Side-chain substitutions in a nanobody modelled against YoeB

A tryptophan set in a leucine-rich helix distinguishes the surface studied here on YoeB, a putative mRNA interferase from Bacteroidota. All structures and outcomes were computed, so the verdicts reflect predictions rather than measured affinities.

Target: MEVVYKEKALKDLLYWKKSGDLNAQHKISKLVYDIQLHPKTGLGKPEELKYELSGLWSRKIDKKNRLIYEIHKDCIHILSMLGHYSDK

Starting nanobody: QVQLQESGGGLVQAGGSLRLSCAAAGRIDSKYSMGWFRQAPGKEREFVGTMYLSSGRTYYADSVKGRFIISRDNAKNTVYLQMNSLKPEDTAVYYCAALRITIPILDVEYYWGQGTQVTVSS

In silico complex, binder last:
Amino acid sequence: MEVVYKEKALKDLLYWKKSGDLNAQHKISKLVYDIQLHPKTGLGKPEELKYELSGLWSRKIDKKNRLIYEIHKDCIHILSMLGHYSDK
Amino acid sequence: QVQLQESGGGLVQAGGSLRLSCAAAGRIDSKYSMGWFRQAPGKEREFVGTMYLSSGRTYYADSVKGRFIISRDNAKNTVYLQMNSLKPEDTAVYYCAALRITIPILDVEYYWGQGTQVTVSS
């Protein structure tokens, strides 16, 4: 499945690249690849989100950060990869 | 380095059509995707659609599926956004984007055009 990055996700990718945090960068790379193969299962404790975030999915990058995505018929939309949705 | 130039924006009545062009200058290979985002006043810039240059496959936001069509001219570094059945809610500044993202080795290049205004009157 192809991946579409929304603008927040593009900004977050640039953040991670500039941060020099190689562990997070490698984790993000593995998560994106894993999502493309099996969007609902696998690495990073996949979780379908509820309430106002219903329809979105989460994968764990590290303690403070999640990769948030949306599963579409032909592709994956990545919405963000910086911060935690429960910290609203 | 990549430079993007949009054209074709303007004023159009609801139900009408408009075709945007995005000419790319500089080094673009088949690993890029080229596509469109839009930003209405007071809103965040949102995804409209994209084309993967390696395959020619296109992907669209649900709000524009079936109405907007991305195509390219193989003889030019140009992609088009054909916008049909336009609605007032399509009013926005439309931005061309070129993205090259390599995931196994997180490498991110993205470029934006200047934007072109599209106004759909009721």

Numbering is sequential along each chain and follows no antibody scheme. Substituted residues belong to the nanobody and their contact partners to the target. Initially, the nanobody's CDR3 lay against the target's helices, its CDR2 met the strands and adjoining loops, and framework Arg45 formed a salt bridge with target Glu7. Each trial modified, and was compared with, the best design so far.

Trial 1. Y52W/Y59F changed CDR2, where Tyr52 touched Glu2 and hydrogen-bonded to the Val3 backbone, and Tyr59 contacted Glu2, Val4, Asp74 and Cys75. The variant was predicted to bind worse. It could not be placed reliably on the target, leaving either the larger ring or the missing hydroxyls as possible causes.

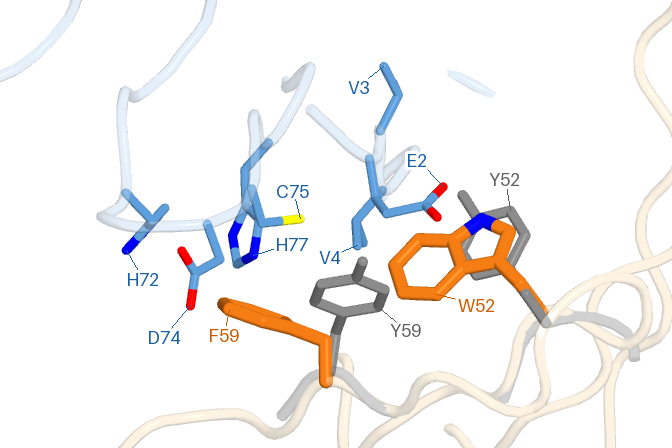
Y52W/Y59F near target Glu2, Val3, Val4, Asp74 and Cys75, with old side chains gray, new ones orange and target residues blue. These views use one predicted model apiece and draw its polar contacts as dashes; the text counts only contacts that most of the models share.

Trial 2. Y59N/I103A shrank Tyr59, which lay across Glu2, Val4, Asp74 and Cys75, and CDR3 Ile103, which rested on Ser29 and Val32. The pair was predicted to be deleterious. No dependable pose emerged; both substitutions plausibly removed useful packing surface.

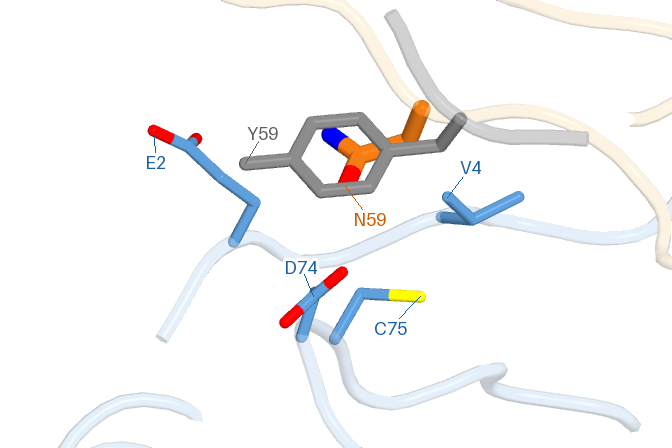
Y59N beside target Glu2, Val4, Asp74 and Cys75.

Trial 3. Y52E/R57Y replaced Tyr52, beside Glu2 and Val3, and CDR2 Arg57, which grazed Glu2. Predicted binding was worse, and the pose uncertain. Adding a negative charge and removing a positive one near a target glutamate may have been unfavorable.

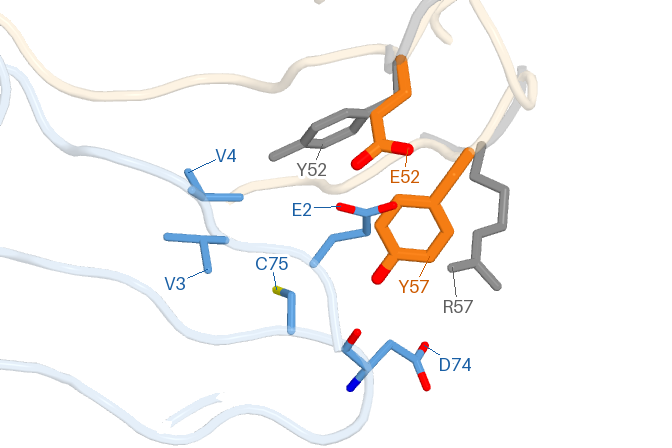
Y52E/R57Y laid onto the earlier design's pose, near target Glu2, Val3 and Val4.

Trial 4. T58A/Y110E altered CDR2 Thr58, which had no stable partner, and CDR3 Tyr110, which covered Leu10 and Leu14. The combination was predicted to be neutral and was not kept. Glu110 only brushed Leu14, but framework Phe37 and Phe47 gained contacts with target Leu10 and Lys6, respectively, perhaps compensating.

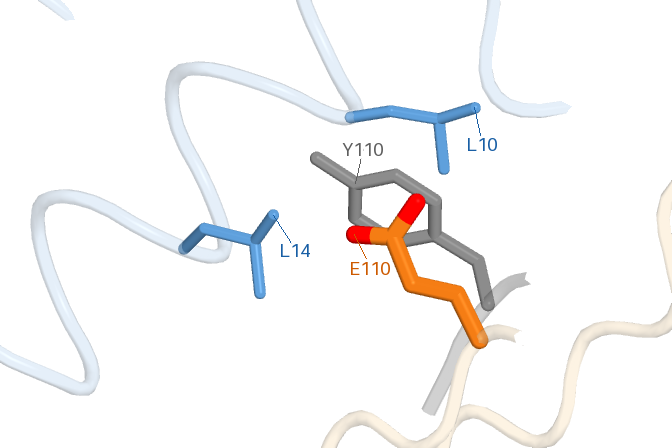
Y110E beside target Leu10 and Leu14.

Trial 5. I103L/L106F changed CDR3 Ile103, against Ser29 and Val32, and Leu106, against Leu13 and Gln25. This design was predicted to bind far better and became the best design so far. Leu103 kept the same partners, while Phe106 added Trp16, Lys17 and Ile28. The aromatic ring probably filled a largely hydrophobic space between the helices, although this trial did not separate the substitutions.

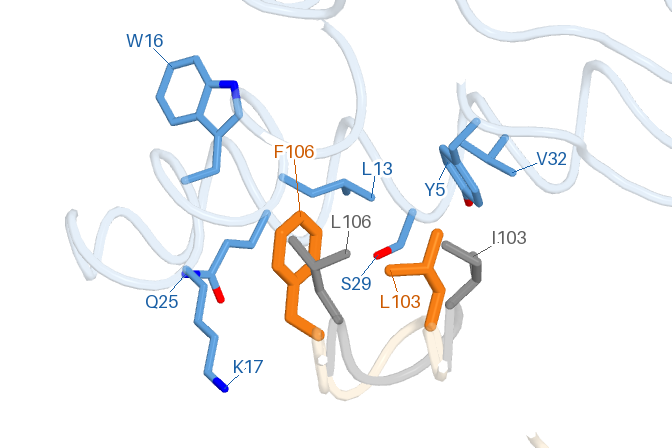
I103L/L106F among target Leu13, Trp16, Lys17, Gln25, Ser29 and Val32.

Trial 6. Y52T/L103R replaced Tyr52, at Glu2 and Val3, and Leu103, at Ser29 and Val32. The prediction was for far worse binding, with no trustworthy pose. Losing the ring or bringing a long, charged side chain against Val32 could each have contributed.

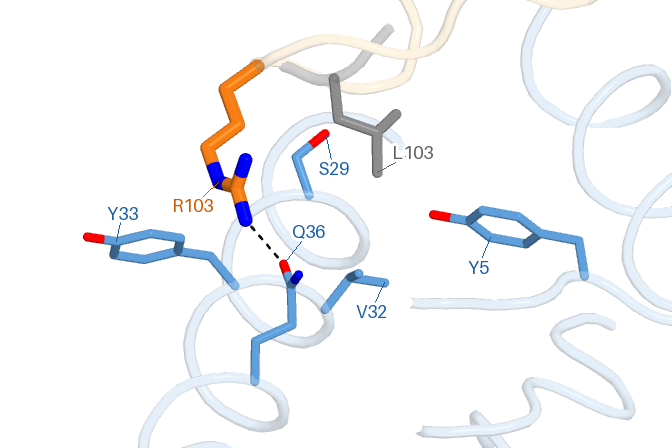
L103R near target Ser29, Val32 and Tyr33.

Trial 7. T50Y/V108W enlarged CDR2 Thr50, which skimmed Val4, and CDR3 Val108, which contacted Leu13 and Lys17. Together they were predicted to be strongly deleterious. The complex could not be modelled with confidence, possibly because one or both rings lacked room.

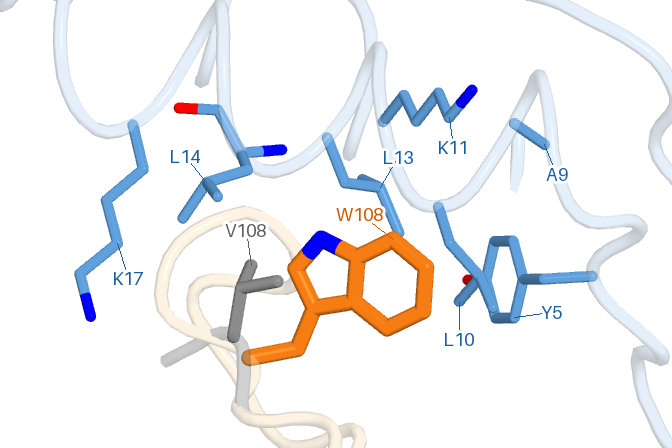
V108W laid onto the earlier design's pose, near target Leu13, Leu14 and Lys17.

Trial 8. F106T replaced the ring lying among Leu13, Trp16, Lys17, Gln25 and Ile28. The variant was predicted to bind worse. Thr106 reached only Gln25, and the salt bridge from nanobody Arg45 to target Glu7 disappeared. Threonine was probably too short and polar to fill this space.

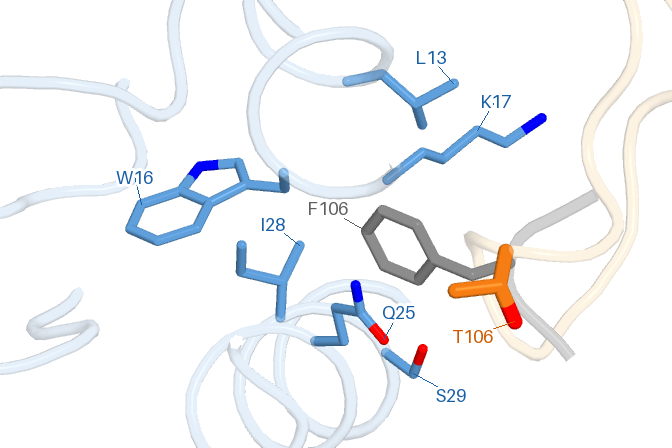
F106T among target Leu13, Trp16, Lys17, Gln25 and Ile28.

Trial 9. L103V/V108H altered Leu103, on Ser29 and Val32, and Val108, on Leu13 and Lys17. Binding was predicted to be far worse. Val103 had no lasting contact, His108 met Tyr5 instead, and nanobody Leu99 and Ile101 lost their packing, suggesting that CDR3 as a whole had been displaced.

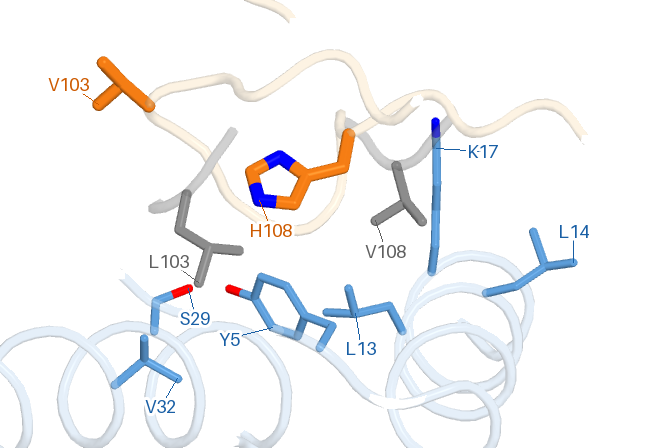
L103V/V108H near target Tyr5, Leu13, Lys17, Ser29 and Val32.

Trial 10. Y110I exchanged the tyrosine over Leu10 and Leu14 for a branched aliphatic residue. It was predicted to be beneficial and was carried forward. Ile110 retained both leucines, nanobody Val108 gained target Leu14, and framework Phe37 and Trp112 reached target Leu10, with Trp112 leaving Glu7. A compact nonpolar side chain may have let its neighbors close in while still covering the leucines itself.

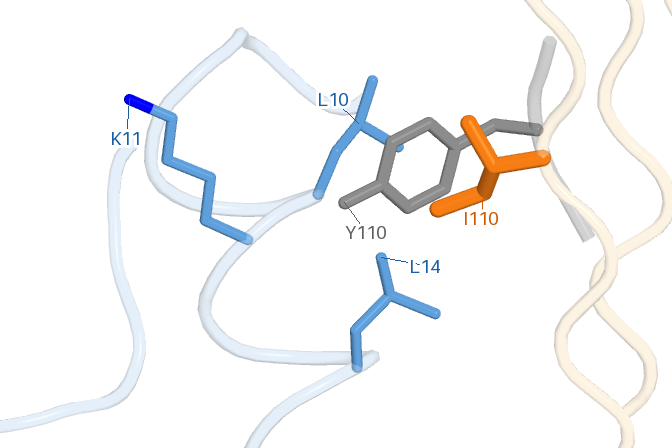
Y110I beside target Leu10 and Leu14.

Trial 11. V108I lengthened Val108, which by then touched Leu13, Leu14 and Lys17 and hydrogen-bonded to Lys17 through its backbone. Predicted binding was essentially unchanged, and valine stayed. Ile108 packed against the same residues, so the extra carbon apparently added little.

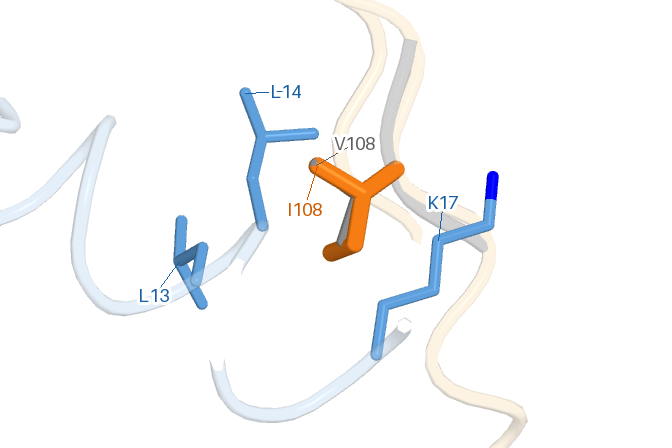
V108I against target Leu13, Leu14 and Lys17.

Trial 12. F106L restored the starting residue where phenylalanine contacted Leu13, Trp16, Lys17, Gln25 and Ile28. The reversion was predicted to be deleterious. Leu106 kept only Leu13 and Gln25. This isolated the contribution of Phe106 and suggested that its reach mattered as well as its hydrophobicity.

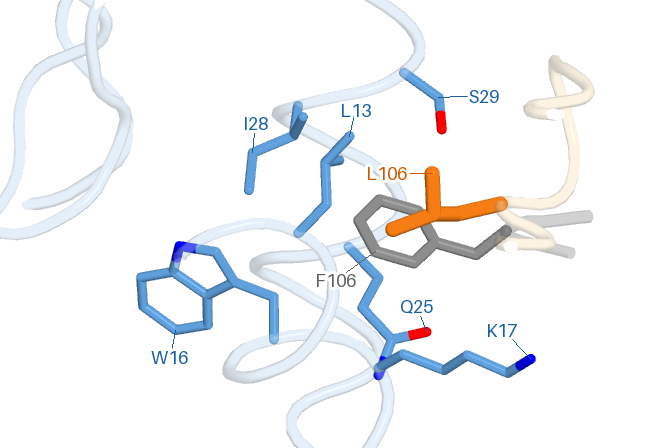
F106L among target Leu13, Trp16, Lys17, Gln25 and Ile28.

Trial 13. Y52F/I105V changed Tyr52, which touched Glu2 and hydrogen-bonded to the Val3 backbone, and CDR3 Ile105, which had no consistent partner. The variant was predicted to bind better and became the best design so far. Phe52 stayed on Glu2 without the hydrogen bond, and Val105 remained unengaged. The contacts did not explain the gain, and neither substitution was tested alone.

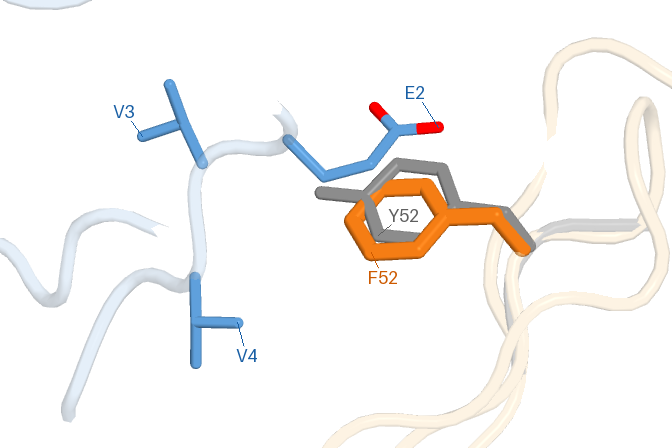
Y52F beside target Glu2, Val3 and Val4.

Trial 14. K31S/I110V altered CDR1 Lys31, which made no regular contact, and Ile110, on Leu10 and Leu14. The pair was predicted to be neutral and was set aside. Ser31 also lacked a partner, while Val110 held both leucines, so the shorter branched residue seemed sufficient.

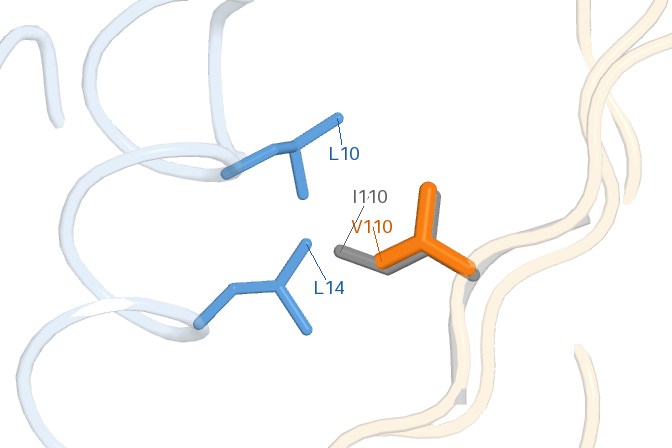
I110V beside target Leu10 and Leu14.

Trial 15. K31S/F52H again changed the noncontacting Lys31, this time with Phe52, which rested on Glu2. The resulting design was predicted to bind worse. His52 hydrogen-bonded to Glu2 and the Val3 backbone, yet was the likelier cause, since K31S had been tolerated in trial 14. These bonds may not have repaid the cost of removing water from polar groups.

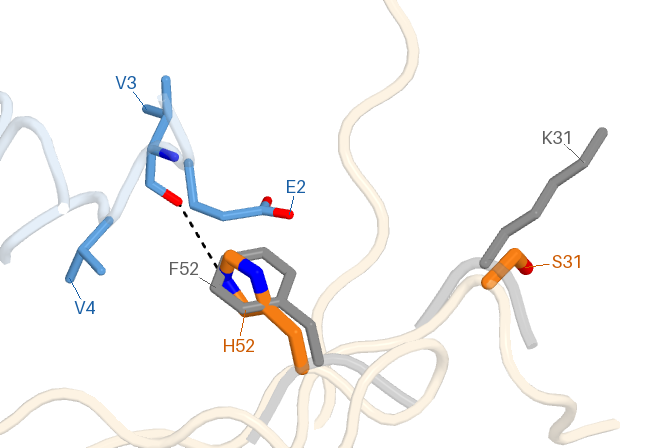
K31S/F52H, with target Glu2, Val3 and Val4.

Trial 16. F52Q/F106L replaced Phe52, on Glu2, and Phe106, in the space beside Trp16. Far worse binding was predicted. Gln52 still touched Glu2, but Leu106 packed only against Leu13 and Gln25. CDR3 gained backbone hydrogen bonds to target Lys17 and Ser29, while framework Arg45 lost its salt bridge. F106L alone had been less costly in an earlier background, so glutamine probably added to the loss.

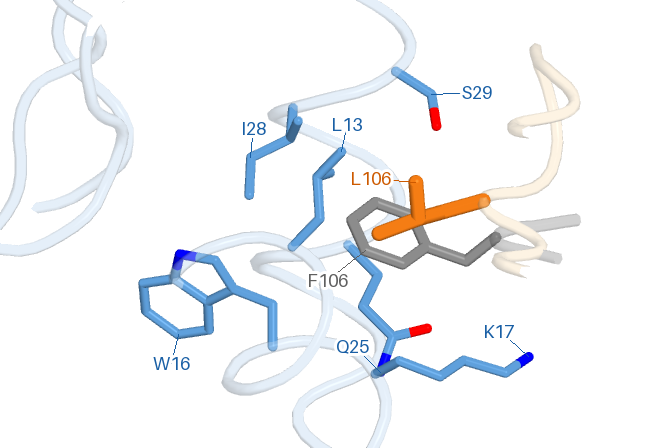
F106L near target Leu13, Trp16, Lys17, Gln25 and Ser29.

Trial 17. L99R/L103Y changed CDR3 Leu99, against Leu10, and Leu103, against Ser29 and Val32. These substitutions were predicted to be strongly deleterious, and no reliable pose was found. A charge beside Leu10 or a bulky ring beside Val32 might have disrupted the fit.

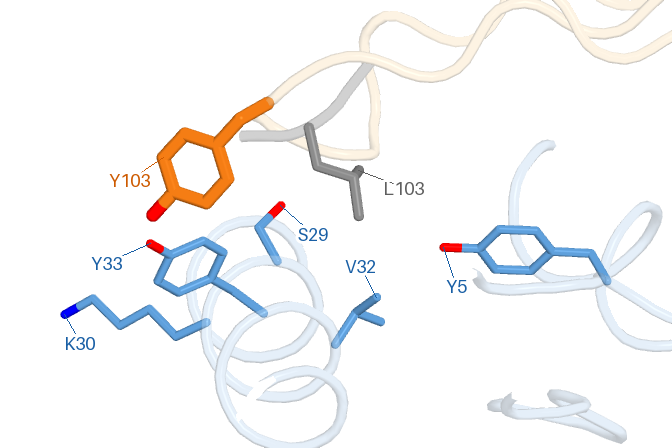
L103Y near target Ser29, Val32 and Tyr33.

Trial 18. F106S/V108W replaced Phe106, nestled beside Trp16 and Ile28, and Val108, on Leu13, Leu14 and Lys17. The variant was predicted to bind far worse. Ser106 merely grazed Lys17, and Trp108 packed only on Leu13, though its backbone bond to Lys17 persisted. Nanobody Leu103 and Ile110 lost target Val32 and Leu10, respectively. Bulk at 108 apparently could not replace the ring at 106.

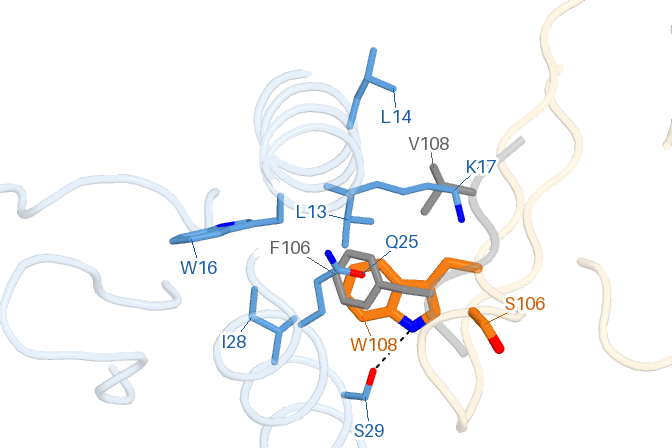
F106S/V108W among target Leu13, Leu14, Trp16, Lys17, Gln25 and Ile28.

The best design overall came from trial 13 and carried Y52F/I103L/I105V/L106F/Y110I. It had a confidently modelled interface and was predicted to bind far better than the starting nanobody.

Final nanobody: QVQLQESGGGLVQAGGSLRLSCAAAGRIDSKYSMGWFRQAPGKEREFVGTMFLSSGRTYYADSVKGRFIISRDNAKNTVYLQMNSLKPEDTAVYYCAALRITLPVFDVEIYWGQGTQVTVSS

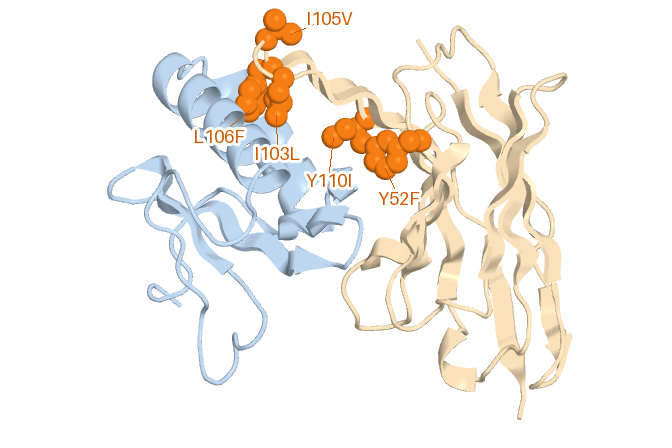
The whole final complex, with the target pale blue, the nanobody pale orange and side chains that differ from the start as orange spheres.

Against this target, the predictions favored well-fitted hydrophobic packing by CDR3. The clearest preference was for phenylalanine at nanobody position 106, reaching target Leu13, Trp16, Lys17, Gln25 and Ile28. Valine or isoleucine suited positions 108 and 110 along the target's Leu10, Leu13 and Leu14, and leucine suited position 103 over Ser29 and Val32. Nanobody Leu99 and Ile101 completed this surface. Near target Glu2, the favored design held Phe52 and Tyr59, while its framework supplied further packing and the salt bridge from Arg45 to target Glu7.

The predictions disfavored smaller residues at 106. On the weaker evidence of paired substitutions, they also disfavored tryptophan or histidine at 108, small, charged or aromatic residues at 103, and polar residues or tryptophan at 52. Additional hydrogen bonds did not by themselves signal better predicted binding.